Student: The target is an acylphosphatase from Cytophagales: MVYAFKKQTMKKSLIIRISGQLGGTLFRQAARQRAEKLGLTGTARNQSNGELRIEVEGEEEALQTFQEWCKTGPEGTQVDHVEVMDGPLQEFDRFMEMR
The starting minibinder is: VPPPPLSPASRRFYRALRRLFRYLRRKGGLPERELRRIYRNAVRFAIEEDDEAAAEEFVLRAVPARLNRKIRYYFDYA

Folding the sequences together gives this model.
């Protein structure tokens, strides 16, 4: 009997708030590319308070890799603070950049 | 504990959203499960997060682009 790997049935969701000098669309675009590479779904959108709000869903290991990357982001950005919280699954079918 | 009453602007947006999704269910050619998911998220963005712009953009991105003109009509006029 081969091992049954149930990785895809163990989805989690995070809400990530990022503040700093995020380069307009630079961080949001990089976050989408990173999430897609990691097989994660969700959204990234700017908030009126200047923060970037990310809702991201997927496997726990991929989520941990993604949130760790958020502490630094792409070259040309400066991250001042990252807040990470558990969130409910919203069942996004892809990762969408939103304004 | 009952939810707080919606502002006049939020009531108008929610009504437009309901009318839009009634149309999409009838004419949009999308599975009911997908429509429910999109509607749930749109309501969450607009009402729970008080971000009607995010709700509108989410619907435009989540529904096939062939319906975008109709979607914009409902948010602008209905």
């Amino acid at each position: 009997m081969v091992y049954a790997f149930k990785k895809q049935t163990m989805k989690k969701s995070l809400i990530i708030r990022i503040s700093g000098q995020l380069g307009g669309t630079l961080f949001r675009q990089a976050a989408r590319q990173r999430a897609e590479k990691l097989g994660l779904t969700g959204t990234a959108r700017n908030q009126s308070n200047g923060e970037l709000r990310i809702e991201v869903e997927g496997e726990e290991e991929a989520l941990q890799t993604f949130q760790e990357w958020c502490k630094t982001g792409p070259e040309g950005t400066q991250v001042d603070h990252v807040e990470v919280m558990d969130g409910p699954l919203q069942e996004f079918d892809r990762f969408m950049e939103m304004r | 504990v009952p939810p707080p009453p919606l502002s006049p602007a939020s009531r108008r947006f929610y009504r437009a959203l309901r009318r839009l999704f009634r149309y999409l269910r009838r004419k949009g050619g999308l599975p009911e499960r997908e429509l429910r998911r999109i509607y749930r998220n749109a309501v969450r963005f607009a009402i729970e997060e008080d971000d009607e712009a995010a709700a509108e953009e989410f619907v435009l991105r989540a529904v096939p682009a062939r319906l975008n003109r109709k979607i914009r009509y409902y948010f602008d006029y209905a």
Where is the site?

Tutor: It spans target strands carrying Thr43, Arg45, Arg53, Glu55, Met96 and Glu97, the loop from Leu89 to Arg94, and the terminal Met98 and Arg99. All structures and binding effects here are computed predictions, not experimental findings.

Student: The starting binder has no reliable pose, so its contacts are unknown. What's the verdict on E57D/A65R/N68D, in helix 3, the following loop and helix 4?

Tutor: Favourable: predicted binding improves, and this becomes the template for further changes. Asp57 rests against target Met98 and hydrogen-bonds to the Arg99 backbone. Binder Arg65 and Asp68 make no lasting contact, though no single change can be credited.

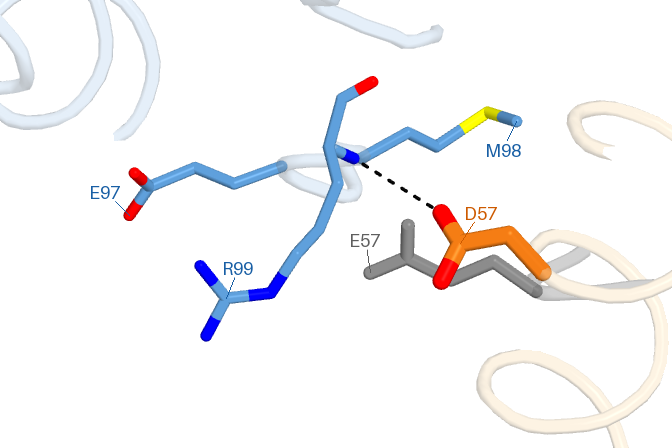
E57D beside target Glu97, Met98 and Arg99, with the old side chain gray, the new orange and target residues blue. Throughout, dashed lines are the polar contacts of just the one model drawn; the text counts only contacts that most of the models share.

Student: Glu34, in helix 2, sits near target Asp93. Following E34R, how does the binder compare with the template?

Tutor: It's predicted to bind better, so E34R stays. Arg34 forms a salt bridge with Asp93, probably turning repulsion into attraction.

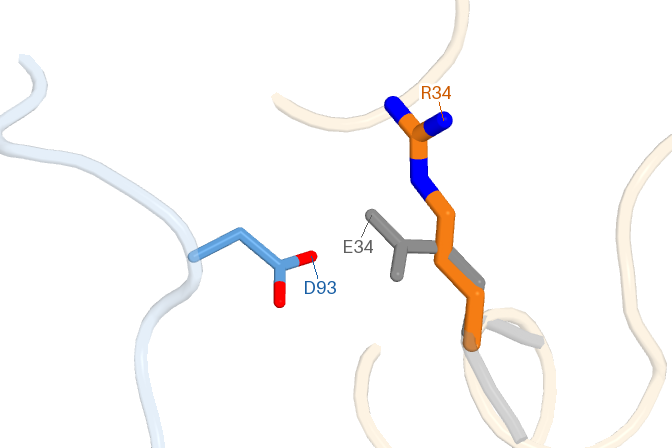
E34R beside target Asp93.

Student: Ala53, in helix 3, grazes target Arg99. What is the expected outcome of A53E?

Tutor: Probably unchanged binding, and the template keeps alanine. Glutamate finds no steady partner despite the nearby positive charge.

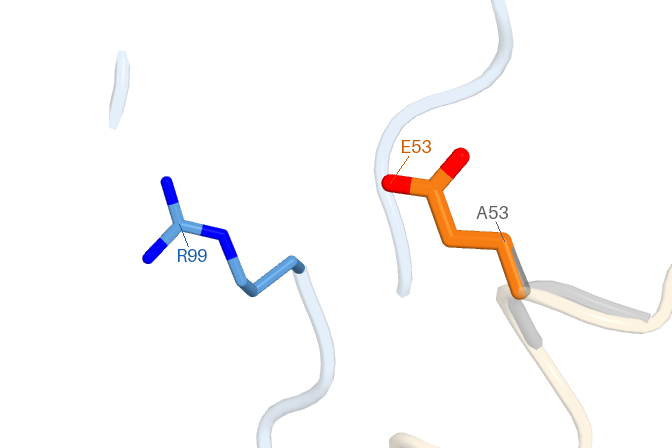
A53E beside target Arg99.

Student: Binder Asp57 now adds a salt bridge with target Arg99 to its packing and hydrogen bond. How does D57N change binding?

Tutor: It erodes predicted binding. Asn57 keeps the packing and hydrogen bond but loses the salt bridge, suggesting the charge matters. Binder Arg61 also loses its packing against target Glu97 and Met98.

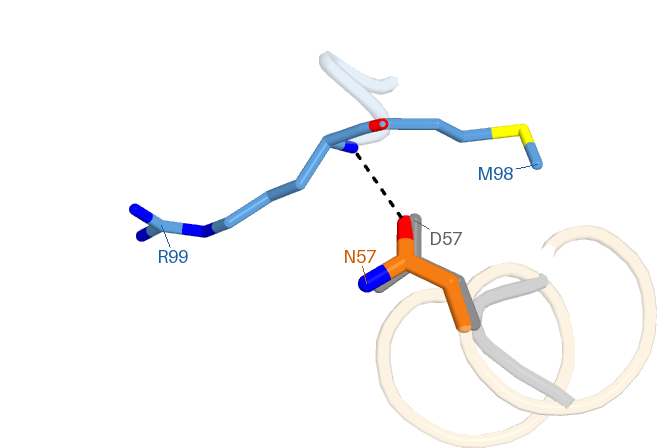
D57N beside target Met98 and Arg99.

Student: Asn41, in helix 2, hydrogen-bonds to the target's Gln90 backbone. In helix 3, Ala54 brushes target Met98, while Arg61 lies along Met96 to Met98 and hydrogen-bonds to Arg94 and Glu97. What's the verdict on N41G/A54V/R61M?

Tutor: Unfavourable, with much weaker predicted binding and no reliable pose. Lost hydrogen bonds or a helix loosened by glycine could contribute, but the changes can't be separated.

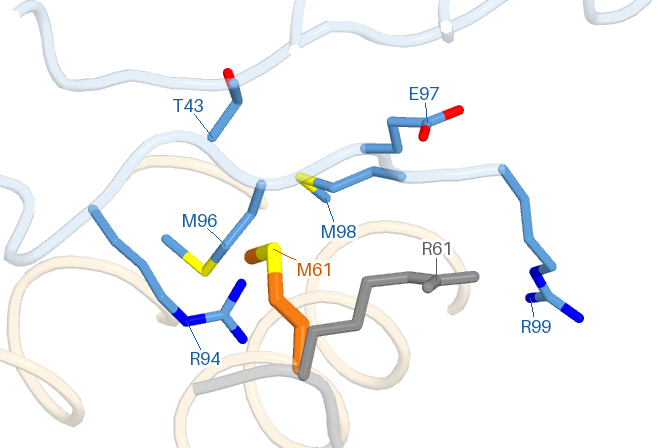
R61M overlaid on the template pose, near target Arg94, Met96, Glu97 and Met98.

Student: Following N41Q alone, at that contact with target Gln90, how does the binder compare?

Tutor: It's predicted to bind far worse, with no clear placement. Glutamine keeps the amide but adds a carbon, so the hydrogen bond may depend on reach.

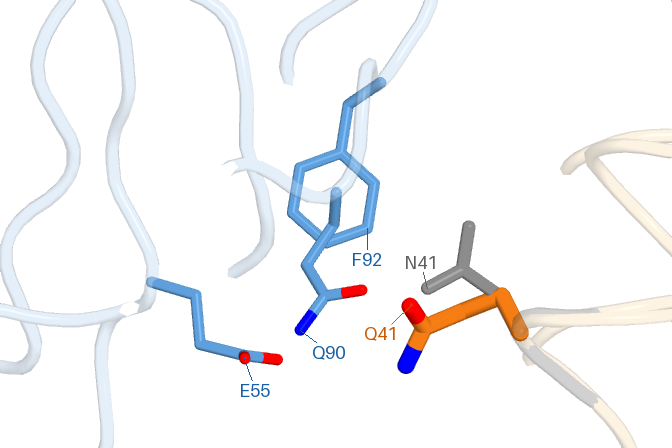
N41Q overlaid on the template pose, near target Glu55, Gln90 and Phe92.

Student: Binder Asp57 pairs with target Arg99, and Ala62, in the same helix, skims target Arg94 and Met96. What should I expect from D57N/A62T?

Tutor: Probably greatly diminished binding, with the pose unresolved. D57N alone costs less, so the branched threonine may add crowding or helix strain.

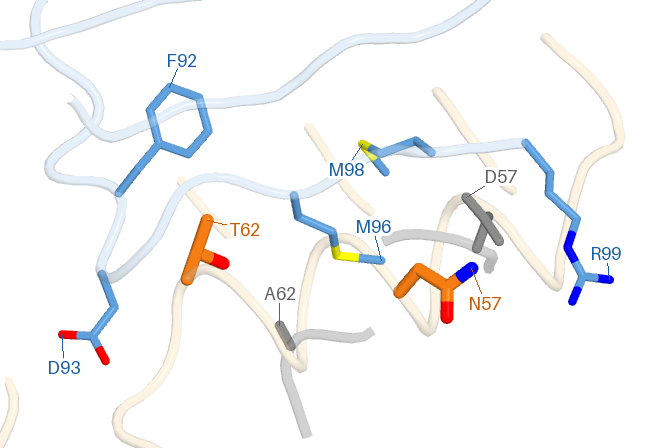
D57N/A62T near target Phe92, Asp93, Met96, Met98 and Arg99.

Student: How does D57W, replacing that same partner of target Arg99, change binding?

Tutor: It sharply erodes predicted binding, and no dependable pose emerges. Tryptophan removes the charge and is probably too bulky here.

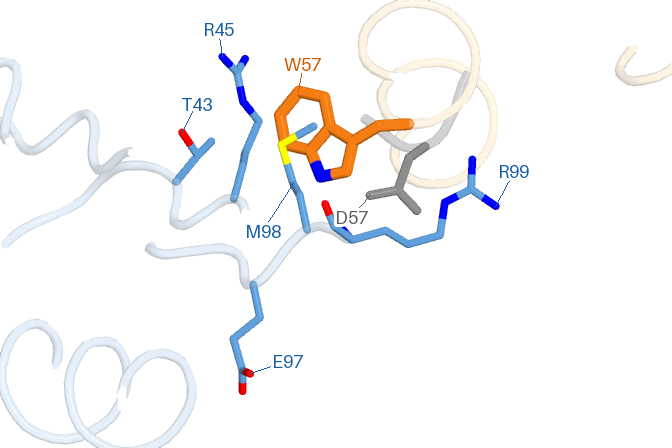
D57W overlaid on the template pose, near target Arg45, Met98 and Arg99.

Student: Phe58, in helix 3, nestles among target Thr43, Phe92, Met96 and Met98. What's the verdict on F58W?

Tutor: Very unfavourable: modelled binding is far weaker and the placement uncertain. This largely hydrophobic patch may lack room for a double ring.

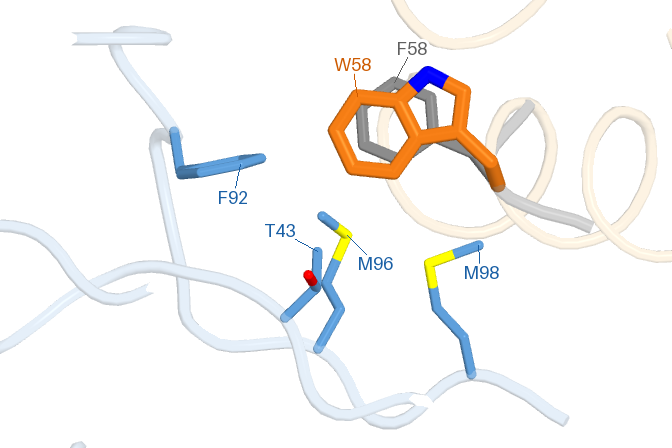
F58W among target Thr43, Phe92, Met96 and Met98.

Student: Arg37, in helix 2, touches target Glu91 and pairs with Asp93. Binder Ala54 and Asp57 meet the target's tail. Following R37H/A54Q/D57A, how does the binder compare?

Tutor: It's predicted to bind far worse, without a settled pose. Removing two salt-bridging side chains is a plausible cause, though Gln54 may contribute.

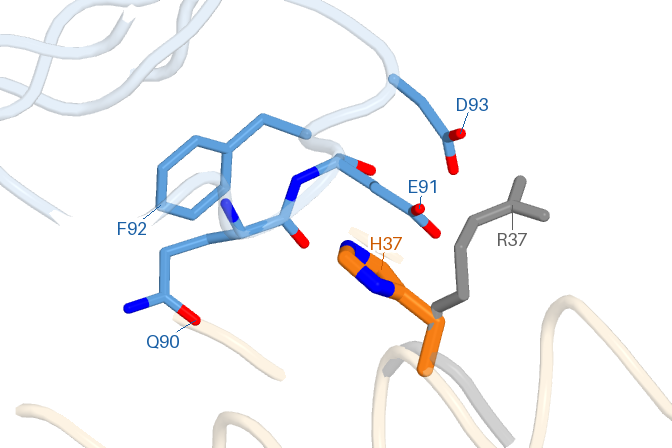
R37H overlaid on the template pose, near target Gln90 to Asp93.

Student: Asn41 and Arg44, in helix 2, both contact target Gln90, and Arg44 pairs with target Glu55. What is the expected outcome of N41I/R44T?

Tutor: Probably much weaker binding, with no trustworthy pose. Isoleucine's side chain can't hydrogen-bond and threonine can't form a salt bridge; either loss could matter.

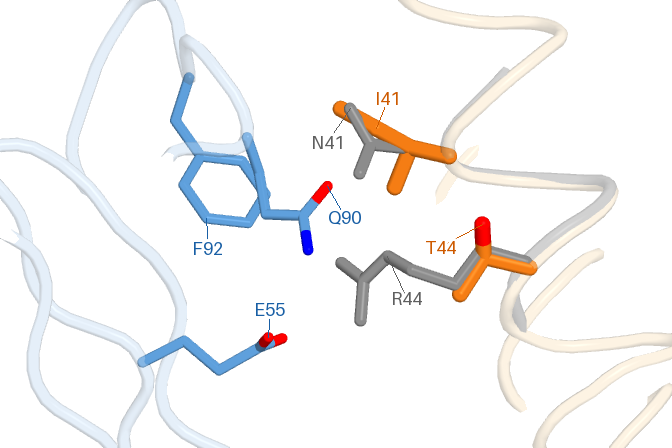
N41I/R44T overlaid on the template pose, near target Glu55, Gln90 and Phe92.

Student: Binder Arg44, Ala53 and Arg61 meet target Glu55, Arg99 and the stretch around Glu97, respectively. How does R44Y/A53S/R61D change binding?

Tutor: It severely erodes predicted binding, leaving the pose undefined. The pairing with target Glu55 is no longer possible, and Asp61 might repel target Glu97.

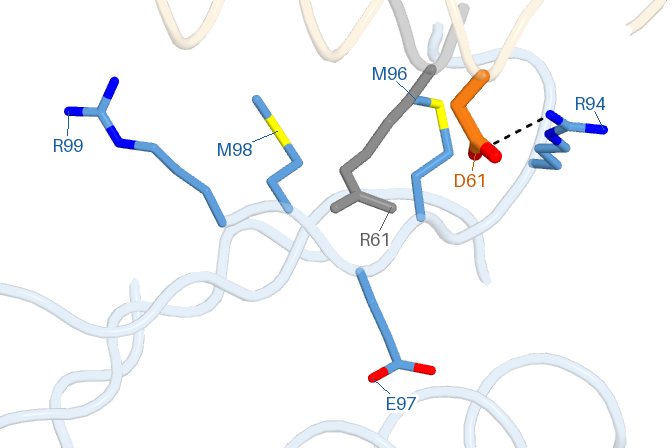
R61D near target Arg94, Met96, Glu97 and Met98.

Student: Binder Arg34, Asn41 and Asp57 engage target Asp93, Gln90 and Arg99, respectively. What's the verdict on R34F/N41E/D57E?

Tutor: Unfavourable, with far weaker predicted binding and no clear placement. Phenylalanine can't keep the salt bridge, and both glutamates may be too long for the original hydrogen bonds.

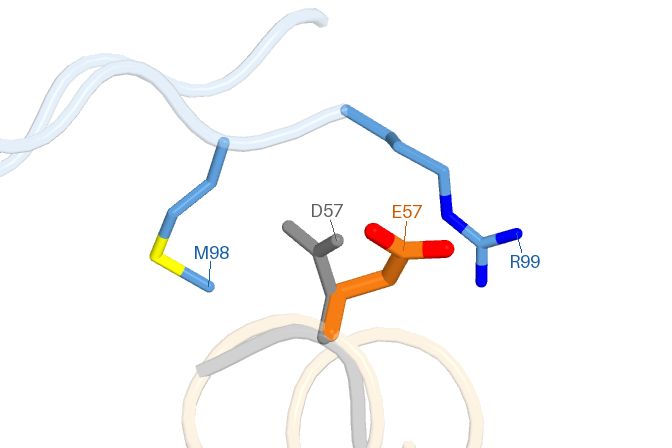
D57E overlaid on the template pose, near target Met98 and Arg99.

Student: Binder Asp57 holds the target's tail and Phe58 its hydrophobic patch. Following D57E/F58Y, how does the binder compare?

Tutor: It's predicted to bind far worse, with no convincing pose. The longer acid may misalign, or tyrosine may bury its hydroxyl; neither is isolated here.

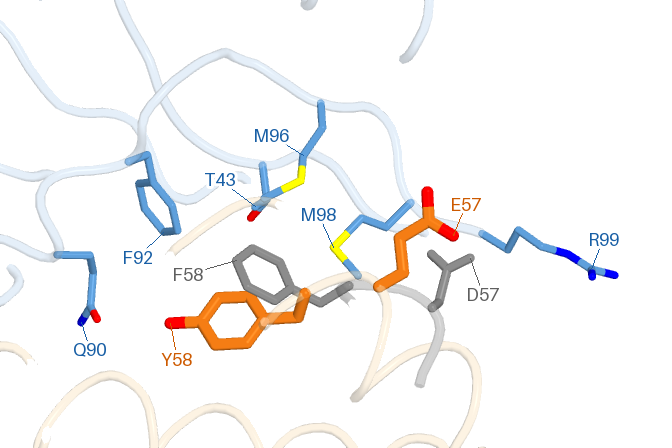
D57E/F58Y near target Thr43, Phe92, Met96, Met98 and Arg99.

Student: Binder Arg61 lies along target Met96 to Met98, hydrogen-bonding to Arg94 and Glu97. What is the expected outcome of R61A?

Tutor: Probably greatly improved binding, and this becomes the template. The pose shifts: Ala61 sits against target Phe92 and Met96 and makes a backbone-to-backbone hydrogen bond with Asp93. Binder Arg34 switches from target Asp93 to Glu91, while binder Arg37 loses its contacts with both. A small side chain likely lets the helix settle closer. The earlier methionine and aspartate are both larger, and come with other changes.

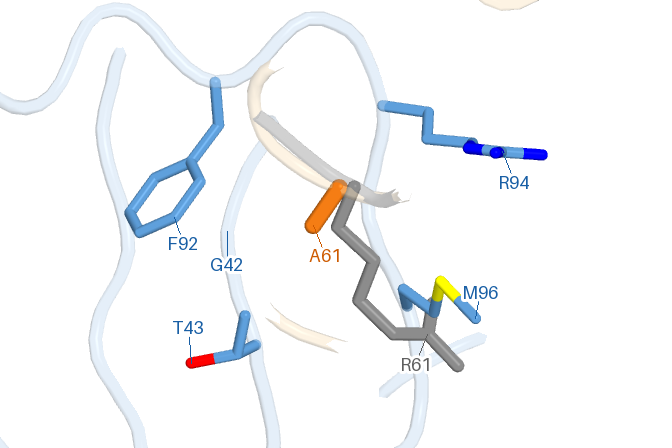
R61A with the old binder overlaid on the new pose, near target Thr43, Phe92, Arg94 and Met96.

Student: Binder Phe58 now leans on target Phe92. How does F58S change binding?

Tutor: It drastically erodes modelled binding, and the pose becomes unreliable. Small, polar serine presumably can't replace the aromatic packing. With F58W, this suggests a narrow size preference.

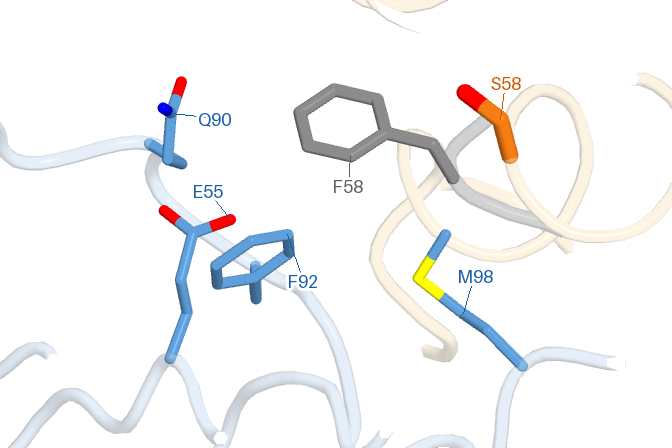
F58S overlaid on the template pose, near target Gln90, Phe92 and Met98.

Student: Binder Asp57 still pairs with target Arg99. In the binder's loop, Pro64 grazes target Asp93, and Arg65 makes a backbone hydrogen bond to it while lying against the like-charged target Arg94. What's the verdict on D57W/P64Y/R65W?

Tutor: Very unfavourable: predicted binding is far weaker, with no settled pose. D57W is damaging alone in the earlier template and may suffice, so the loop changes can't be judged.

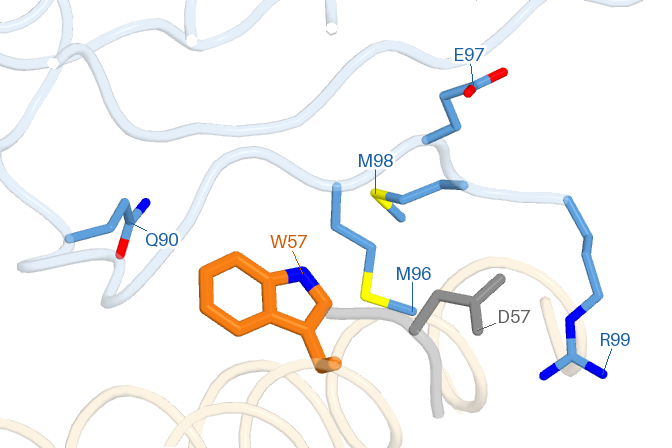
D57W overlaid on the template pose, near target Met96 to Arg99.

Student: Binder Asn41 now only brushes target Gln90, and Asp51, in a binder loop, pairs with target Arg45. Following N41R/D51A, how does the binder compare?

Tutor: It's predicted to bind better, and both changes join the template. Arg41 forms a salt bridge with target Glu55, despite the nearby positive Arg53. Ala51 only skims target Arg45, binder Phe45 loses its packing there, and binder Arg34 loses its salt bridge to Glu91. The new pairing may outweigh these losses, though neither change is isolated. Earlier replacements of Asn41 lack a positive charge and precede the pose shift.

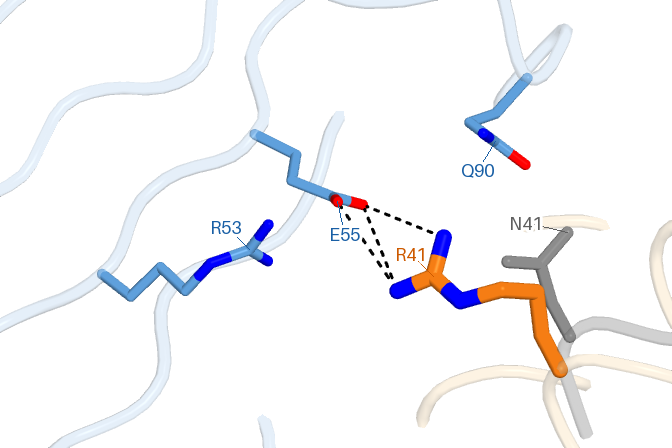
N41R near target Arg53, Glu55 and Gln90.

Student: Leu60, in helix 3, rests on target Met96 and makes a backbone hydrogen bond to Arg94. What is the expected outcome of L60Y?

Tutor: Probably greatly diminished binding, with no dependable pose, so leucine stays. The larger, rigid ring may prevent the close approach that this backbone bond needs.

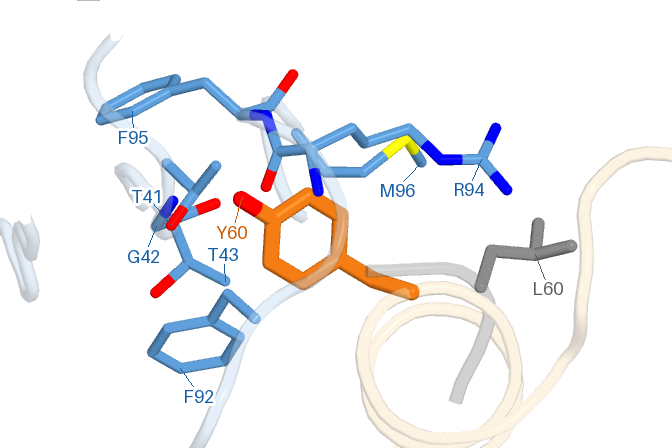
L60Y overlaid on the template pose, near target Phe92, Arg94, Phe95 and Met96.

Student: Which design comes out best?

Tutor: The one carrying E34R/N41R/D51A/E57D/R61A/A65R/N68D, predicted to bind far better than the start through a confidently modelled interface: VPPPPLSPASRRFYRALRRLFRYLRRKGGLPERRLRRIYRRAVRFAIEEDAEAAAEDFVLAAVPRRLDRKIRYYFDYA

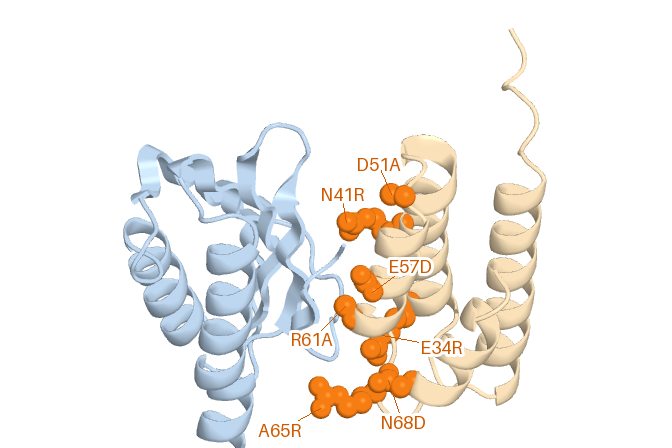
The final complex, with the target pale blue, the binder pale orange and side chains that differ from the start as orange spheres.

Student: What does this target want from a binder?

Tutor: The predictions favour a snug fit of helix 3 against target Phe92, Met96 and Met98: phenylalanine at binder position 58, leucine at 60 and a small alanine at 61. Backbone hydrogen bonds from positions 60, 61 and 65 fasten the target loop at Asp93 and Arg94. At 57 they favour a short acid, aspartate, which engages both the charge and the backbone of target Arg99.

Around this core, they favour complementary charges. Binder Arg33, Arg34 and Arg37 gather at target Glu91, and Arg41 reaches target Glu55. Binder Glu49, Glu56 and Asp68 pair with target Arg45, Arg99 and Arg94, respectively, though no variant isolates those pairs.

They argue against an acid at 34 facing the acidic loop, a neutral or bulky residue at 57, tryptophan or serine at 58, tyrosine at 60 and a long arginine at 61, however well connected it looks.